# Mutations in a nanobody designed against a Cryobacterium DNA-binding protein

The target was a DNA-binding protein from Cryobacterium.

Target sequence: MSNAEHGTDNDAGGSSTSPGTNEAGSTGTGGTQTGGTEAIVPVPHAAGQSSEQRARKAEQESRLQLLRSKAAVARSEVDAMAAMRLDPETLEDLLINATPSEAARLRKSEHAISERVAEARARADAAEAEYEQAVLDEFDEAER

Starting nanobody, numbered sequentially along the chain: EVQLVESGGGLVQAGGSLRLSCVASGITLEGALLAWYRQPPGNERDWVATILGSNTAYADSVKGRFTVSRDNAKNTLYLQMNSLEPEDTATYYCWDFERQIWGQGTLVTVSS

All structures were computed, and the effect of each mutation was inferred from the predicted interface rather than measured.

## G31F and L52Y

The nanobody mutations G31F in CDR1 and L52Y in CDR2 together ranked lower than the starting design. Originally, G31 made a backbone hydrogen bond to target R105, and L52 rested against target E102 and L106. In the variant, the nanobody docked differently: F31 had no consistent partner, and Y52 lay against target M84. One or both rings may have fitted poorly in the original arrangement. Neither mutation was kept.

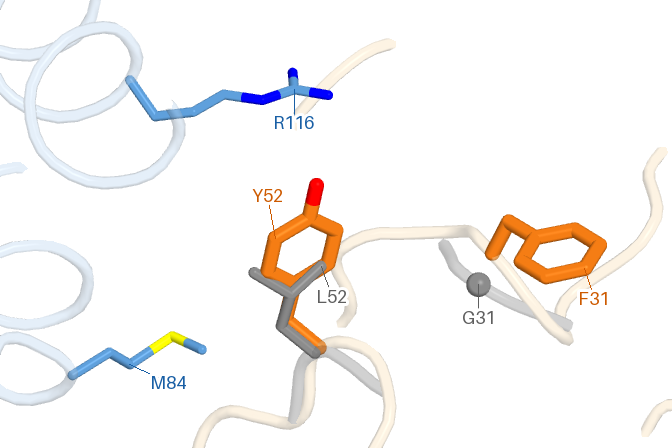
L52Y and G31F with target M84 and R116, the earlier binder overlaid on the new pose (old side chains gray, new ones orange, target residues blue). Here and below, any dashes link polar atoms that lie close in one sampled model; a bond that most other predictions lack is treated as absent in the text.

## G31V

On its own, G31V sharply reduced predicted binding relative to the starting design. Where glycine had hydrogen bonded through its backbone to target R105, the valine variant could not be placed reliably on the target. Glycine permits backbone conformations that a branched side chain resists, so valine may have distorted CDR1. The starting design was retained.

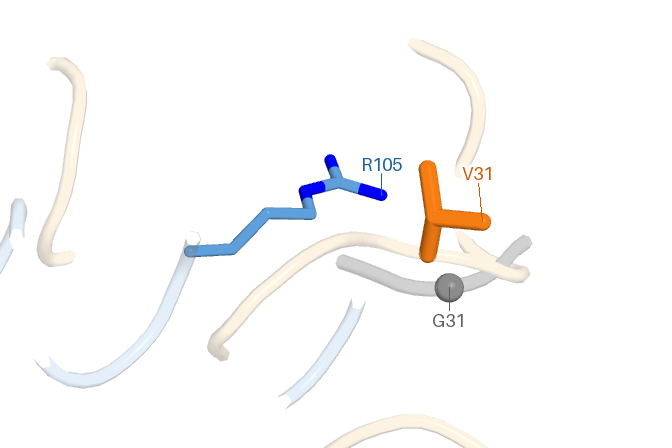
G31V beside target R105, with the variant superimposed on the earlier pose.

## L52Y, T56I and E98S

Combining L52Y and T56I in CDR2 with E98S in CDR3 was strongly disfavored by the calculation. In the starting design, L52 contacted target E102 and L106, T56 only grazed target L94, and E98 formed a salt bridge with target R105. No dependable complex emerged, and the variant was dropped. Loss of the salt bridge and crowding by tyrosine were both plausible causes.

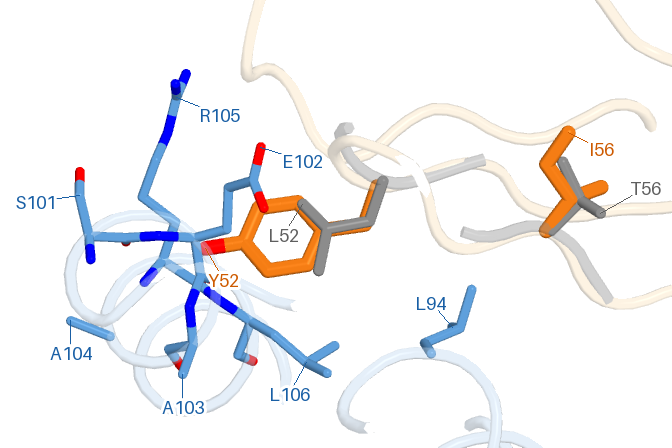
L52Y and T56I superimposed on the earlier pose, near target L94, E102, R105 and L106.

## G31N, L33I and A57E

A variant with G31N and L33I in CDR1 and A57E in CDR2 ranked higher and became the best design so far. N31 preserved the backbone hydrogen bond to target R105. I33 touched both R105 and L106 of the target, whereas leucine had reached only L106. E57 kept alanine's contact with target L94 and extended to target D93, although this brought like charges together.

Elsewhere, framework Y37 gained a hydrogen bond to the backbone of target M84, and framework W47 met target L86. Binder N55 lost its contacts with target L94, and binder E44 approached the similarly charged target D79. The broader packing may have outweighed these costs, but no single mutation could be credited.

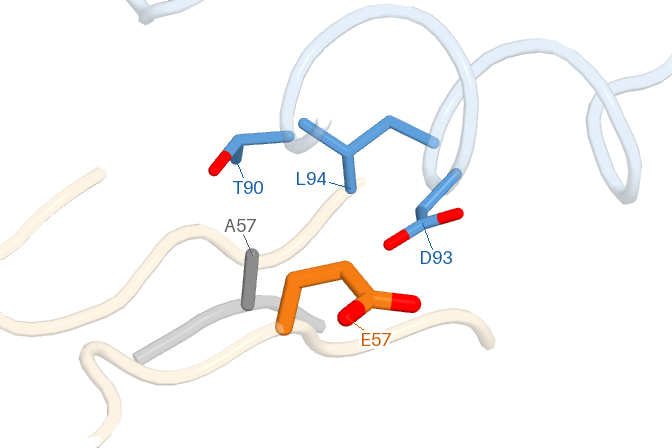
A57E with target T90, D93 and L94.

## L52V and F97P

Predicted binding improved when L52V in CDR2 and F97P in CDR3 were added, and both were carried forward. In the preceding design, L52 had contacted target L94 and E102; the shorter valine held both and added L106, suggesting a better fit between the two target leucines. Binder E57 also reached target T90.

Proline, however, gave up phenylalanine's packing against target L86, S109 and I113, leaving only a marginal contact with S109. It may have stiffened CDR3 usefully, or valine may have compensated for it; the contacts did not settle this.

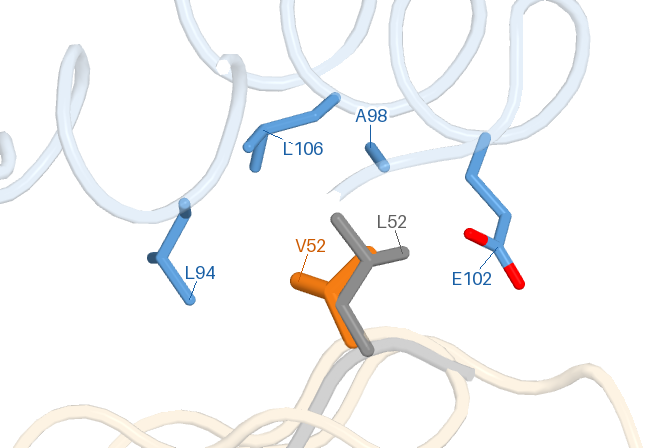
L52V among target L94, A98, E102 and L106.

## V52A, G53S and E98L

The CDR2 mutations V52A and G53S, with E98L in CDR3, ranked far below the best design so far and were discarded. V52 had contacted target L94, E102 and L106, G53 had brushed target E102, and E98 had paired with target R105. The variant had no reliable binding geometry. Alanine probably filled less of the hydrophobic site, and leucine could not replace glutamate's charge.

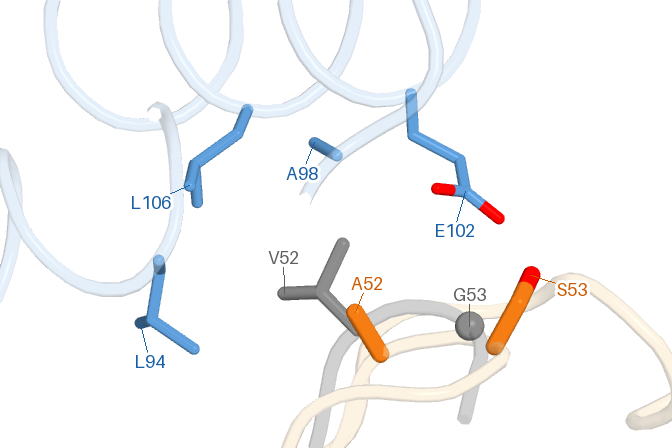
V52A and G53S overlaid on the earlier pose, with target L94, A98, E102 and L106.

## E57M

E57M in CDR2 left predicted binding essentially unchanged. Methionine lay against target T90, D93 and L94, as glutamate had, without placing a negative charge beside D93. Meanwhile, binder E44 again came close to target D79. Relieving the apparent repulsion at position 57 thus brought no net gain, suggesting that packing mattered more there than charge. E57 stayed.

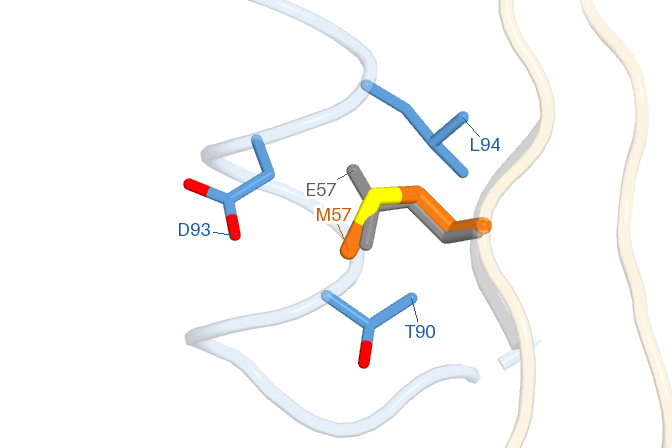
E57M alongside target T90, D93 and L94.

## N31E, I33V and V52K

Together, N31E and I33V in CDR1 and V52K in CDR2 were predicted to diminish binding greatly. The replaced residues had supplied the backbone hydrogen bond to target R105 and the packing around target L106, and the variant found no well-defined position. Lysine might have paired with target E102, but it would also have put a charge near two target leucines. Its effect could not be separated from those of the CDR1 mutations, and none was kept.

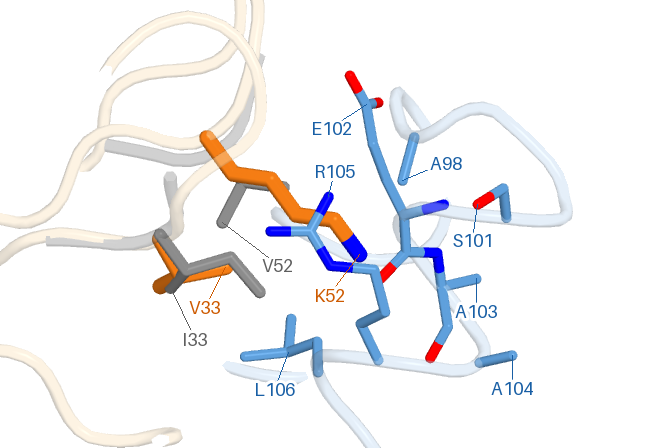
V52K and I33V placed on the earlier pose, near target A98, E102, R105 and L106.

## G53I, E57Y and P97N

The calculation heavily disfavored G53I and E57Y in CDR2 combined with P97N in CDR3. G53 and P97 had made only glancing contacts, while E57 had lain against target T90, D93 and L94. The new complex was too uncertain to interpret. Added bulk in CDR2 or altered loop shapes, after replacement of both a glycine and a proline, could have been responsible. The variant was set aside.

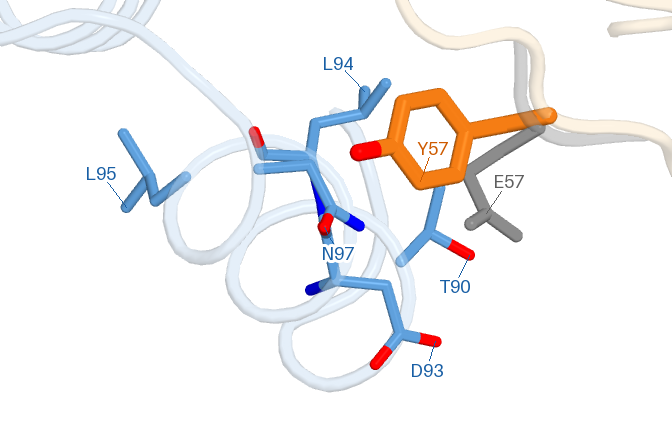
E57Y superimposed on the earlier pose, with target T90, D93, L94, L95 and N97.

## E30R

With E30R in CDR1, the nanobody ranked about level with the best design so far. Neither glutamate nor arginine made a persistent contact with the target, which probably explained why reversing the charge mattered so little. E30 was retained.

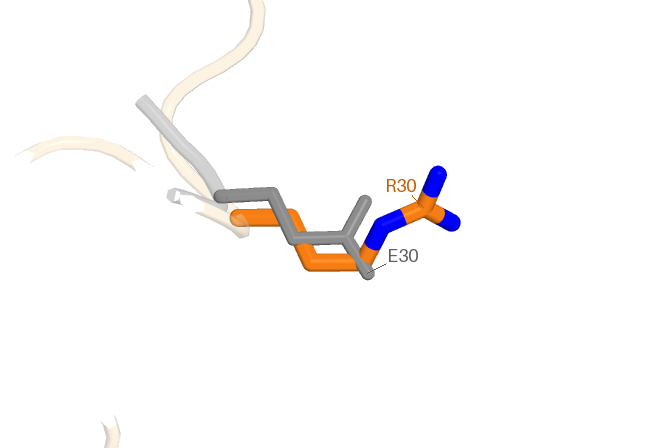
E30R, with no target residue near enough to be drawn.

## I33K, E57H and W95Q

Predicted binding fell steeply with I33K in CDR1, E57H in CDR2 and W95Q in CDR3. I33 had contacted target R105 and L106, E57 the patch around target L94, and W95 target M84. The variant yielded no trustworthy arrangement and was dropped. Lysine may have been repelled by R105, and glutamine offered much less nonpolar surface than tryptophan, although neither effect was isolated.

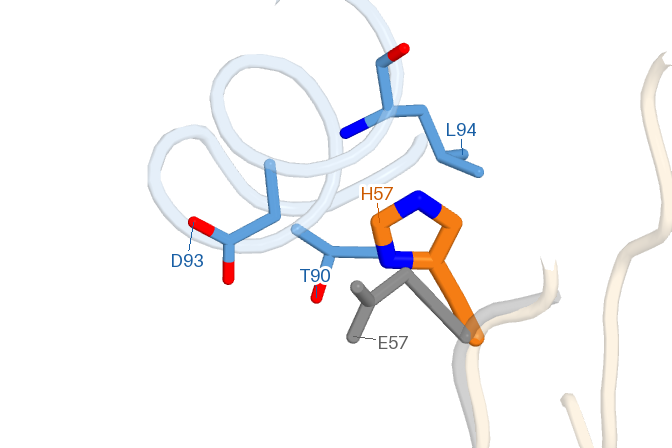
E57H overlaid on the earlier pose, beside target T90, D93 and L94.

## A32W

A32W in CDR1 was neither favored nor disfavored to any clear degree. Despite its size, tryptophan only skimmed target R105, just as alanine had. The extra bulk apparently added no useful interface, and the mutation was not adopted.

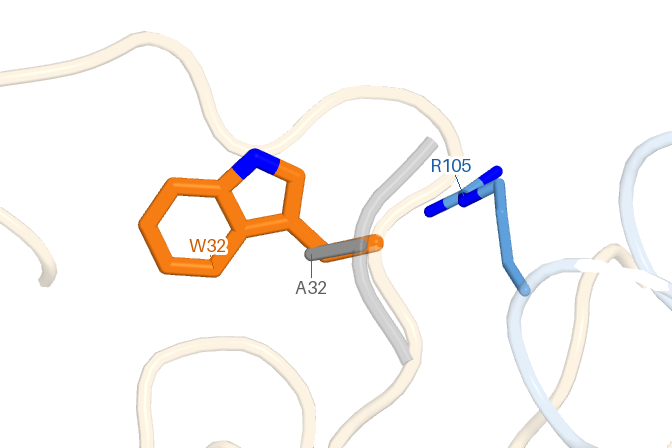
A32W next to target R105.

## P97R

The single CDR3 mutation P97R was predicted to boost binding, and this variant became the best design so far. Proline had scarcely reached target S109. Arginine lay against target L86, L106, S109 and I113, hydrogen bonded to S109 and the backbone of target M84, and formed a salt bridge with target E110. Binder W95 also gained contact with target I113.

Arginine appeared to suit this mixed surface because its long hydrocarbon stem could cover nonpolar residues while its charged tip engaged polar ones.

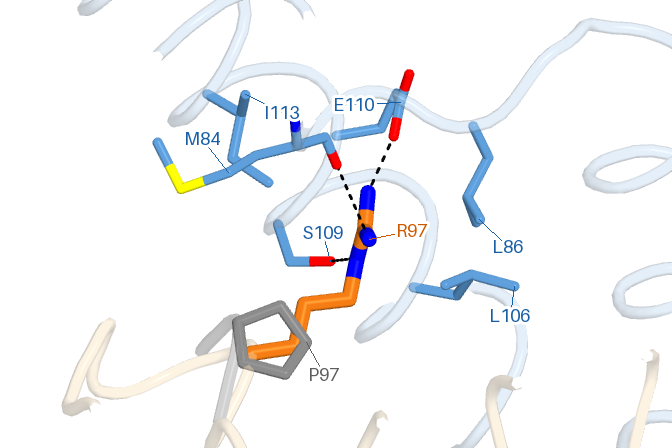
P97R among target M84, L86, L106, S109, E110 and I113.

## I33F and E98Q

Pairing I33F in CDR1 with E98Q in CDR3 gave a variant that ranked much lower. Both original residues had contacted target R105, with I33 also touching target L106 and E98 providing a salt bridge. The variant's placement was unreliable. Neutral glutamine could not preserve the charge pair, and phenylalanine may have been too large, so either could have accounted for the decline. Neither was carried forward.

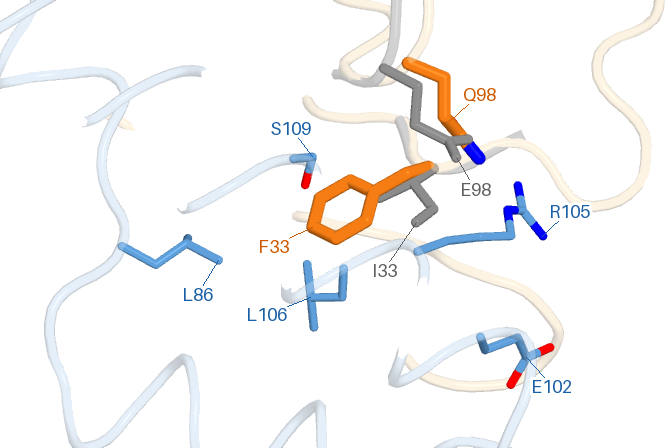
E98Q and I33F placed on the earlier pose, with target L86, E102, R105, L106 and S109.

## Q100E

Q100E in CDR3 made no appreciable difference to predicted binding. Glutamine's hydrogen bond to target R116 became a salt bridge, and the packing against that residue persisted. The added attraction may have been offset by the cost of drawing a charged group away from water. Q100 remained.

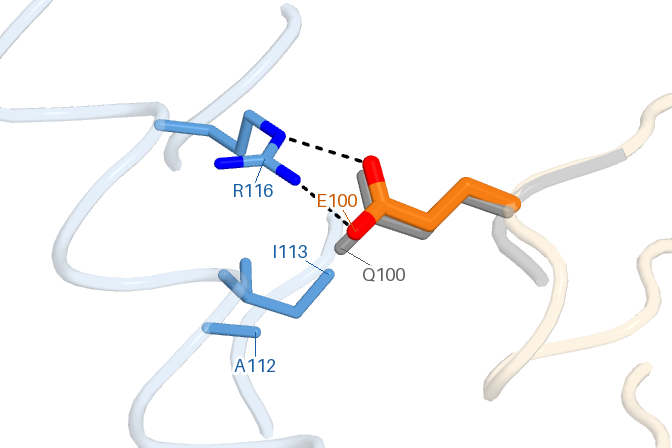
Q100E with target A112, I113 and R116.

## N31L

N31L in CDR1 greatly reduced predicted binding and was not kept. The backbone hydrogen bond to target R105 disappeared, and the nanobody adopted a different pose in which L31 just grazed target R68. Leucine resembles asparagine in size, so bulk alone was an unlikely cause. Glycine and asparagine both readily adopt backbone conformations uncommon for other residues, and a need for such a turn would fit every variant at this position.

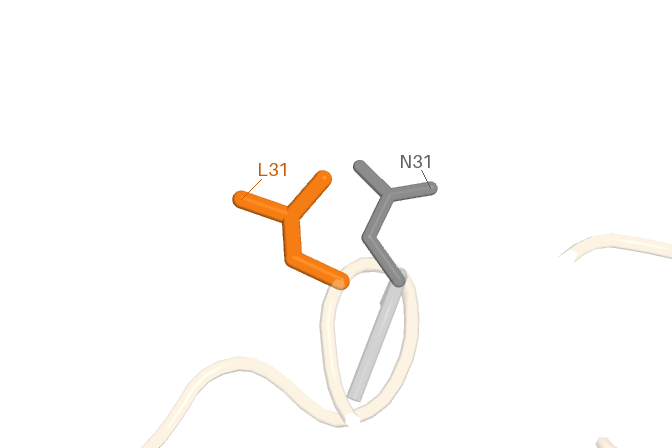
N31L, with the earlier binder overlaid on the new pose and no target residue close enough to be drawn.

## The design with G31N, L33I, L52V, A57E and F97R

The best design overall was the variant produced by P97R. It carried G31N, L33I, L52V, A57E and F97R relative to the starting nanobody, ranked far higher than that design, and had a confidently predicted interface.

Final sequence: EVQLVESGGGLVQAGGSLRLSCVASGITLENAILAWYRQPPGNERDWVATIVGSNTEYADSVKGRFTVSRDNAKNTLYLQMNSLEPEDTATYYCWDRERQIWGQGTLVTVSS

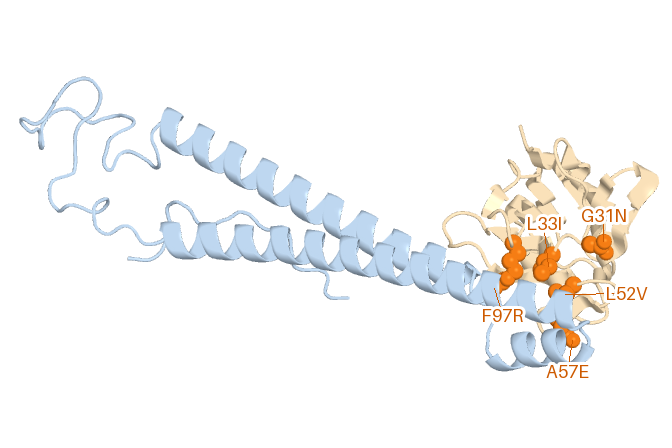
The whole final complex, with the target pale blue, the binder pale orange and side chains that differ from the start shown as orange spheres.

## What the predictions favored

The predictions favored a binder that covered the nonpolar residues of a mostly helical site (target M84, L86, L94, L106 and I113) while pairing with nearby charges. The clearest single gain came from arginine at binder position 97, which combined packing, hydrogen bonds and a salt bridge to target E110. Binder Y37, W95 and W102 surrounded target M84, W47 covered target L86 and T90, and T50 met target L94, although none of these was tested alone.

Around target R105 and L106, the preferred binder residues were asparagine or glycine at 31, medium-sized aliphatic side chains such as isoleucine at 33 and valine at 52, and glutamate at 98. Position 57 accepted glutamate or methionine, and position 100 glutamine or glutamate. The mutations at 30 and 32 made little difference.

The calculation argued most directly against hydrophobic side chains such as valine and leucine at binder position 31. It also disfavored variants with an aromatic residue or lysine at 33 or 52, a replacement for G53, or no negative charge at 98, although those cautions rested on combined mutations.